# Tuning a nanobody against immunity protein 8

The target is immunity protein 8 of a polymorphic toxin system from the Rhizobium/Agrobacterium group, or possibly one domain of it. The site spans several strands, their neighboring loops and a helical stretch near the C terminus.

Target sequence: MLELRADIIVAISAGETFDIEMDGSETIANVSSDDADIWLQLAIGPKGADWTETFSVRVVTPNRVPFKSDETRIIRIHRYSHDTLLDYLRTAVAACERDTWEGCLEALRVKFLWEWDTPNARKRKR

Starting nanobody (VHH): DVQLQESGGGLVQAGGSLRLSCAASGSVDSFAVMGWWRQAPGKEREFVARISKRGKTKLADSVKGRFTISIDSAENTLALQMNRLKPEDTAVYYCFASDRYRYWGQGTQVTVSS

Predicted complex (target, then binder):
Amino acid sequence: MLELRADIIVAISAGETFDIEMDGSETIANVSSDDADIWLQLAIGPKGADWTETFSVRVVTPNRVPFKSDETRIIRIHRYSHDTLLDYLRTAVAACERDTWEGCLEALRVKFLWEWDTPNARKRKR
Amino acid sequence: DVQLQESGGGLVQAGGSLRLSCAASGSVDSFAVMGWWRQAPGKEREFVARISKRGKTKLADSVKGRFTISIDSAENTLALQMNRLKPEDTAVYYCFASDRYRYWGQGTQVTVSS
């Protein structure tokens, strides 16, 4: 079983950038428990490796869920808090642990948008 | 579409310095984060450094104290100053930028000889 490690690269809320950490106390100042819409970029890889892969996910309260809910990488949190976000991310990443990186990546791609699954990334390969 | 183009790579002796630059087709100030990754032959891509729009930096442990990342708004470039280079720094260096999407440059080769 590979153990996984995640870092928050950046959080964006209402056009503002926040440098929150998985083990830090800094919060996203412009959200509330009933009104959040946050884009997160995450670095996730095997614990102890010198490399990671990049993922993103959108975190929303019910009032921010888009009309067309075709995004598979949206975390819906009924009442937002800094601790609830971090607990969810830790639990979600740990649930993707497998015996191989390919197995971990397959599980992570269900929950998070892998950078190489984006249209821009695939276009650049050509 | 955002386009990123690296420059400043080359061959350098161990202990030497290089400065990489990354030009962006949009404003460098508009991205939430910019940074550098590297990939040596046969290895996975390795994070090198990133800088957020708020100026917070993070560097890989292997390059702390030797590399410095910065944004030059006047030149509209991202820079990586690499000092005290070692043979293990040999790689293709890629610029990246992120907003809601992640963009990559085409890479520039850095080769550090013994």

Nothing here is measured: all structures and outcomes are computational predictions. Numbering runs sequentially along each chain, without an antibody scheme. Mutations are always in the binder, and each variant is built on and compared with the best design so far, the template.

## K to R at position 56, D to T at 99, R to M at 102

Relative to the template, these three mutations greatly weaken the predicted association, leaving no reliable pose. In the template, CDR2's K56 forms a salt bridge with target E21, while CDR3's D99 grazes target I12 and W39. R102, also in CDR3, bonds to target Q41 and E115. Methionine cannot replace that salt bridge, but no mutation is isolated here.

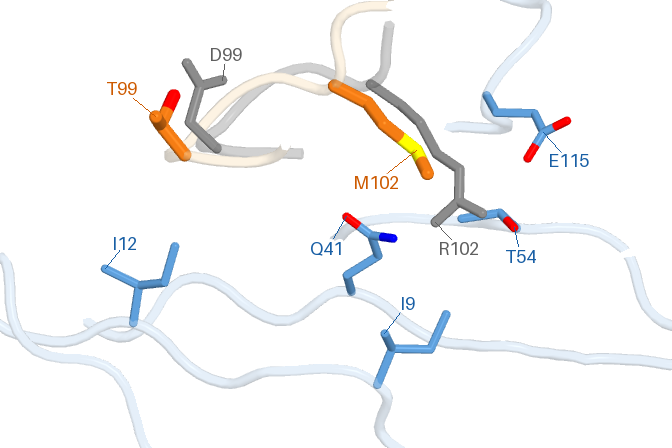
R to M at 102 and D to T at 99 near target I12, Q41 and E115, with old side chains gray, new ones orange and target residues blue. Only one of the repeated predictions is pictured each time, with dashes for its possible hydrogen bonds; the text goes by what most predictions agree on, which may be fewer bonds.

## S to N at position 52

The interface with asparagine at 52 is likely far worse than the template's. The CDR2 serine hydrogen-bonds to target D19, whereas the variant cannot be placed confidently. Asparagine's polar group sits farther from the backbone, perhaps too far for this spot.

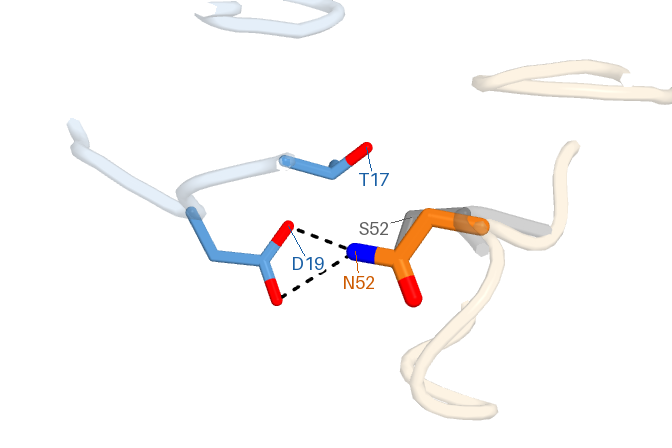
S to N at 52, with target T17 and D19.

## S to T at position 52

The short version for threonine at 52: likely better binding. It keeps the hydrogen bond to target D19 and adds packing there, plausibly because it pairs serine's short hydroxyl with a methyl group. The pose also shifts. Framework R45 loses its salt bridge to target E53, but binder E44 and E46 escape like-charge encounters with target E53 and D50. This becomes the template.

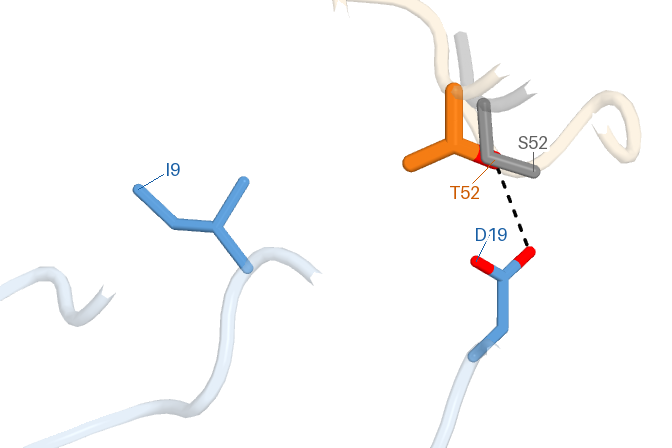
S to T at 52, with target I9 and D19.

## R to L at position 50

Leucine at 50 weakens the predicted association relative to the template. Both side chains pack against target I9 from CDR2, and binder R54 even gains a hydrogen bond to the target's T17 backbone. The contacts don't explain the decline. Arginine stays.

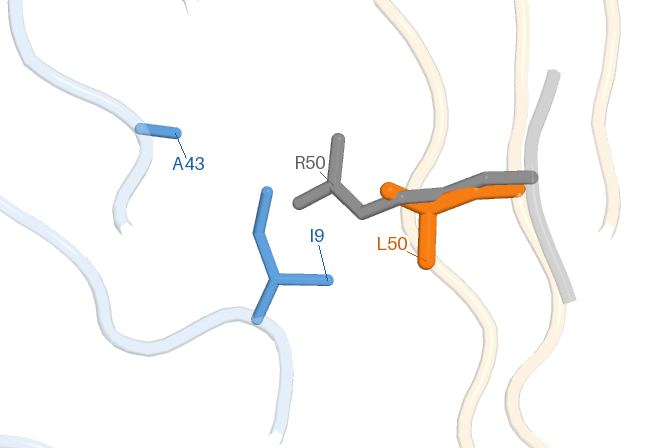
R to L at 50, with target I9 and A43.

## R to Y at position 100

With tyrosine at 100, the interface is likely better than the template's. The CDR3 arginine packs against target W39, while tyrosine reaches both W39 and I12. Framework W104 also picks up target A121. An uncharged side chain may suit this hydrophobic patch better. The mutation carries forward.

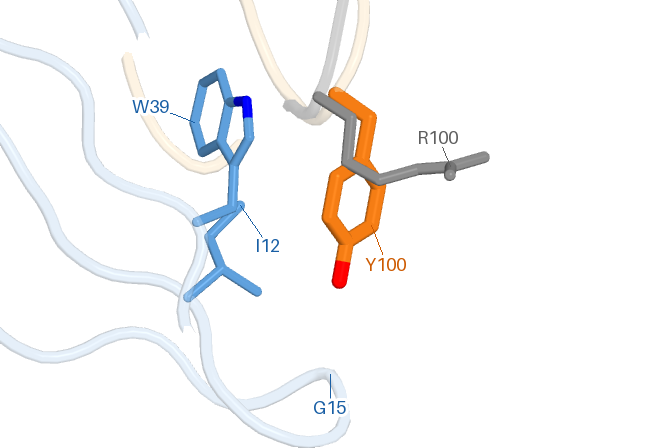
R to Y at 100, with target I12, G15 and W39.

## R to S at position 102

The short version for serine at 102: likely much worse binding. Arginine makes a salt bridge with target E115, a hydrogen bond to Q41 and a backbone bond to N120. Serine touches and hydrogen-bonds only to E115, and binder K56 loses its bond to the target's I8 backbone. A small polar residue may leave too much space unfilled.

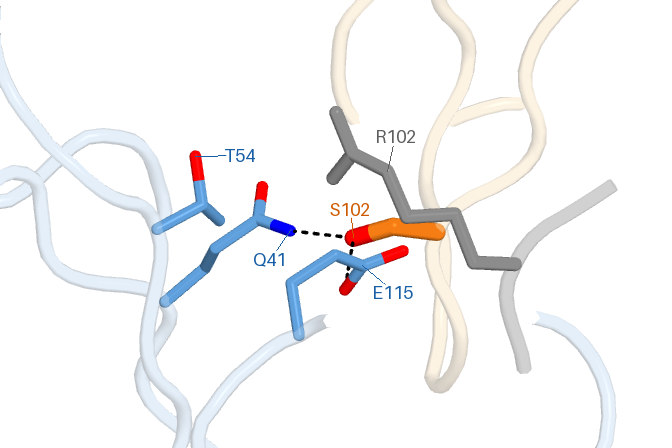
R to S at 102, with target Q41, T54 and E115.

## R to S at position 50, K to R at 56, R to I at 102

Together, these mutations strengthen the predicted association over the template. S50 only brushes target I9. R56 keeps lysine's salt bridge to target E21 and backbone bonds to I8 and I9, and adds bonds to the D19 and I20 backbone. Arginine's broad guanidinium group is well suited to bridging carbonyls like this.

I102 trades the polar contacts for packing on target W39, so a charge is evidently not essential there. Framework W37 gains target T54 and E115, while binder A32, V33 and W104 lose some packing. No single mutation can take the credit, and all three enter the template.

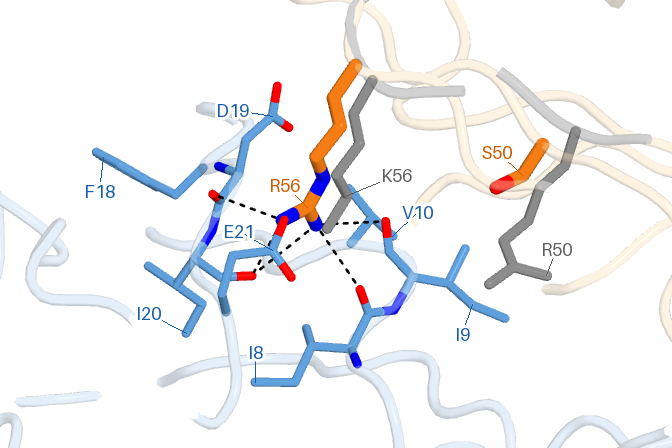
K to R at 56 and R to S at 50, with target I8, I9, D19, I20 and E21.

## D to T at position 99

Threonine at 99 gives an interface that is likely worse than the template's. Aspartate grazes target I12, and threonine grazes I12 and W39. Elsewhere, binder Q39 loses its packing on target W116. Such light local contacts offer little explanation, and aspartate stays.

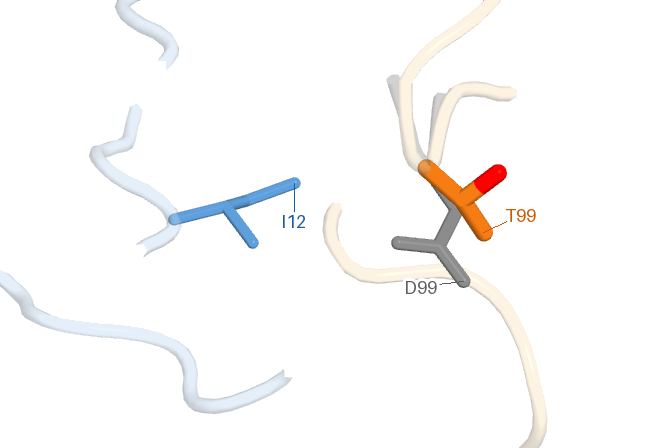
D to T at 99, with target I12.

## K to T at position 53, R to Q at 56

The short version for this pair: likely much worse binding, with no dependable pose. In the template, K53 rests on target T17 and R56 ties together two stretches of target backbone. Glutamine is shorter and cannot form the salt bridge to target E21, which makes it a suspect, though threonine may contribute.

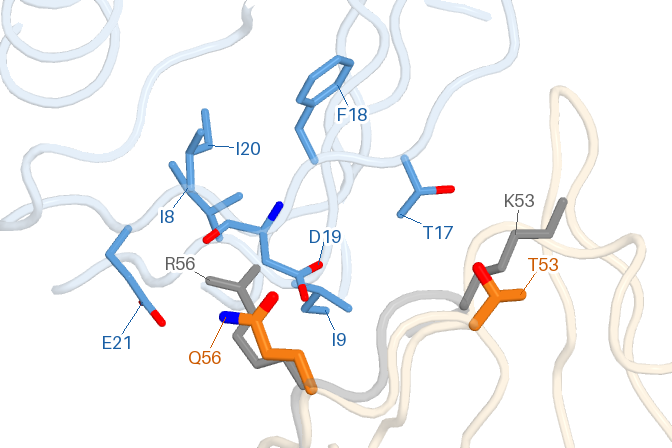
R to Q at 56 and K to T at 53, laid onto the template's pose, with target I8, T17, D19 and E21.

## V to T at position 33, S to W at 50, Y to L at 100

Relative to the template, this trio sharply weakens the predicted association, and the placement becomes uncertain. Threonine puts a hydroxyl where CDR1's V33 packs on target V10. Tryptophan adds bulk beside target I9, and leucine removes the ring lying against target I12 and W39. Any of these could be responsible.

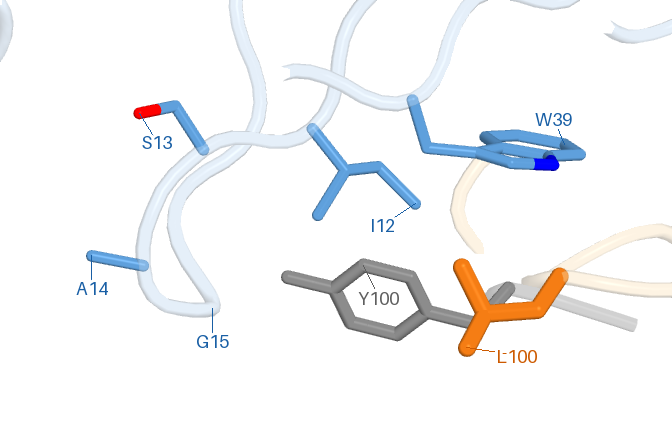
Y to L at 100, with target I12, G15 and W39.

## S to G at position 50, I to V at 102

The interface with both mutations is likely far worse than the template's, and no trustworthy pose emerges. S50 has only a glancing contact with target I9, and I102 packs on target W39. Glycine might loosen the binder's strand and valine is slightly smaller, but these modest contacts don't explain so large a drop.

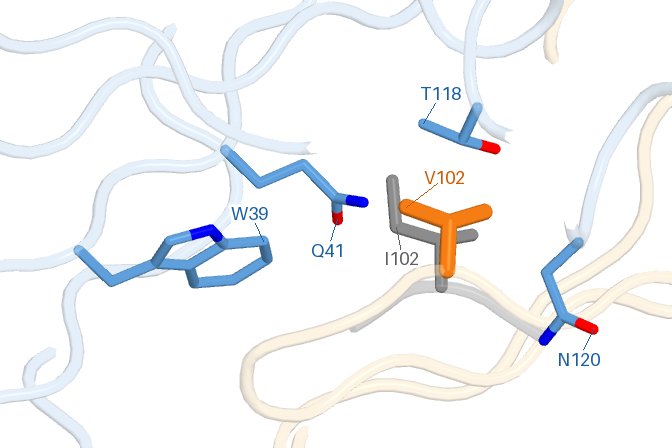
I to V at 102, with target W39, Q41, T118 and N120.

## R to N at position 56, K to Y at 58, Y to V at 101

The short version for these three: likely much worse binding, with the pose unresolved. Template R56 and K58 both pair with target E21, and K58 also pairs with D7. Y101 merely skims target W39 and E71. Removing both positive charges from this acidic patch is a plausible cause, although the mutations aren't separated.

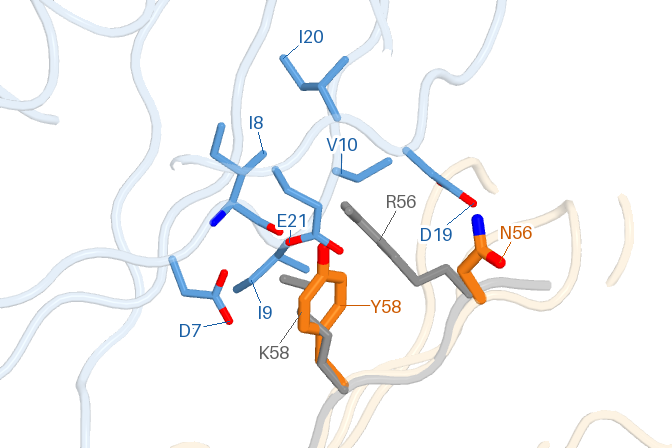
R to N at 56 and K to Y at 58, laid onto the template's pose, with target D7, I8, D19 and E21.

## V to A at position 33, S to F at 50, K to M at 53

This combination greatly weakens the predicted association relative to the template and yields no convincing complex. Alanine shortens the side chain touching target V10, phenylalanine may crowd target I9, and methionine removes a charge beside target T17. Their individual effects are unknown.

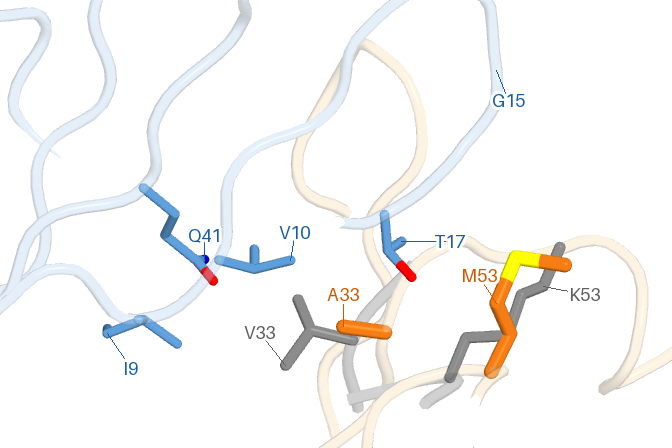
V to A at 33 and K to M at 53, with target I9, V10 and T17.

## K to H at position 58

With histidine at 58, the interface is likely far worse than the template's, and the binder has no assured placement. The CDR2 lysine forms salt bridges with target D7 and E21 and bonds to the I8 backbone. Histidine is shorter and mostly neutral, so this single mutation suggests that reach and positive charge matter here.

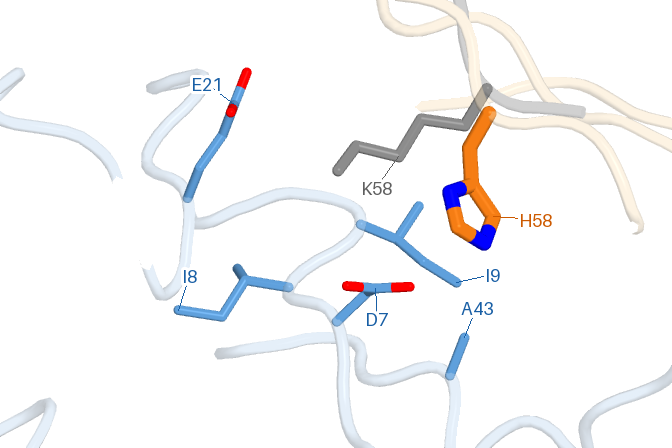
K to H at 58, with target D7, I8 and E21.

## Y to G at position 100, I to V at 102

The short version for this pair: likely better binding. Glycine gives up tyrosine's packing on target I12 and W39 and its bond to the G15 backbone, but keeps its own backbone hydrogen bond to W39. V102 packs on target E115 as well as W39. Binder S98 loses its bond to target Q41, and W104 loses target R124.

The contacts alone don't explain the gain, though smaller residues may let CDR3 settle more comfortably. Valine at 102 also appeared in an unfavorable pair, so its partner matters. Both mutations join the template.

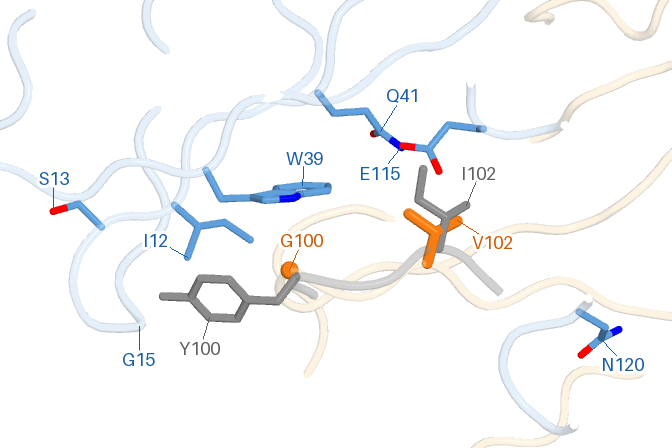
Y to G at 100 and I to V at 102, with target I12, W39, Q41 and E115.

## G to E at position 100

Relative to the template, glutamate at 100 greatly weakens the predicted association, with no credible pose. Glycine holds target W39 through the backbone alone. Since tyrosine was accommodated earlier, size is probably not the whole story, and a negative charge beside target I12 and W39 may be costly.

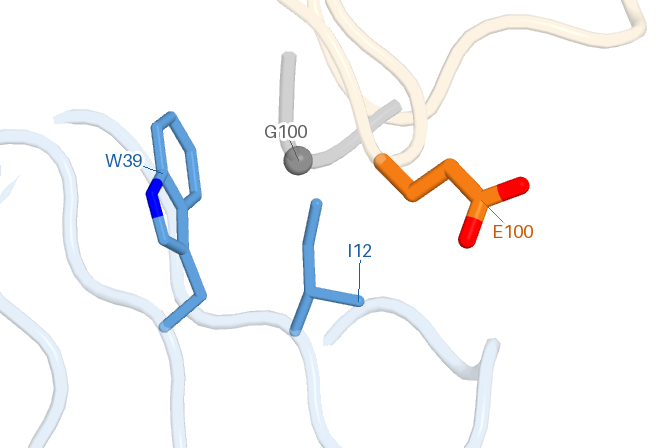
G to E at 100, laid onto the template's pose, with target I12 and W39.

## V to G at position 33

Glycine at 33 gives an interface that is likely far worse than the template's, and the docking is uncertain. Valine packs against target V10. Removing it probably leaves a hydrophobic gap and loosens CDR1, which also fits the poor combinations carrying alanine or threonine here.

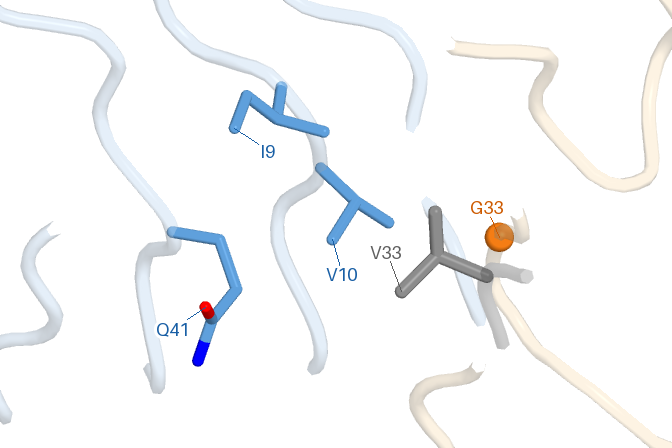
V to G at 33, with target I9, V10 and Q41.

## R to Y at position 54, R to P at 56

The short version for these two: likely much worse binding, without a well-defined pose. Template R54 packs on target T17 and D19 and pairs with E26, while R56 pairs with E21. Neither replacement can form those salt bridges, and proline may also distort CDR2. The blame can't be divided.

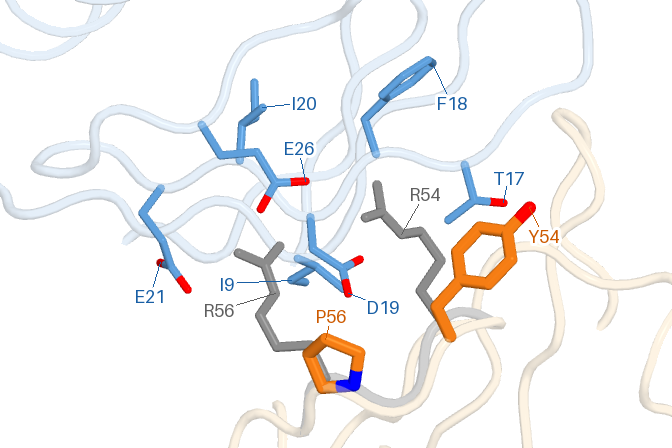
R to P at 56 and R to Y at 54, laid onto the template's pose, with target T17, D19, E21 and E26.

## What this target wants from a binder

The best design carries S50, T52, R56, G100 and V102 as its changes from the start. It is predicted to bind far better than the starting nanobody, with a confidently modelled interface.

Final sequence: DVQLQESGGGLVQAGGSLRLSCAASGSVDSFAVMGWWRQAPGKEREFVASITKRGRTKLADSVKGRFTISIDSAENTLALQMNRLKPEDTAVYYCFASDGYVYWGQGTQVTVSS

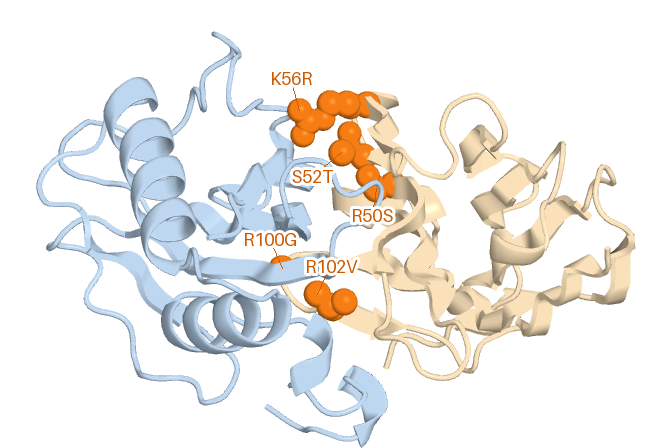
The whole final complex, with the target pale blue, the binder pale orange and side chains that differ from the start as orange spheres.

The predictions favor long, positive side chains in CDR2: binder R54 facing target E26, R56 facing E21 and the nearby backbone, and K58 between D7 and E21. They favor a short hydroxyl at 52, preferably threonine, against target D19, and valine at 33 against target V10.

In CDR3, they favor glycine at 100 together with valine at 102, giving a backbone bond and compact packing at target W39. Framework W37, R45 and F47 support the interface by packing on the target, though none was varied.

The single mutations to avoid, by these predictions, are glycine at 33, leucine at 50, asparagine at 52, histidine at 58, threonine at 99, glutamate at 100 and serine at 102. Aromatics at 50 and uncharged residues at 54 or 56 also look unfavorable, but that evidence comes only from combinations.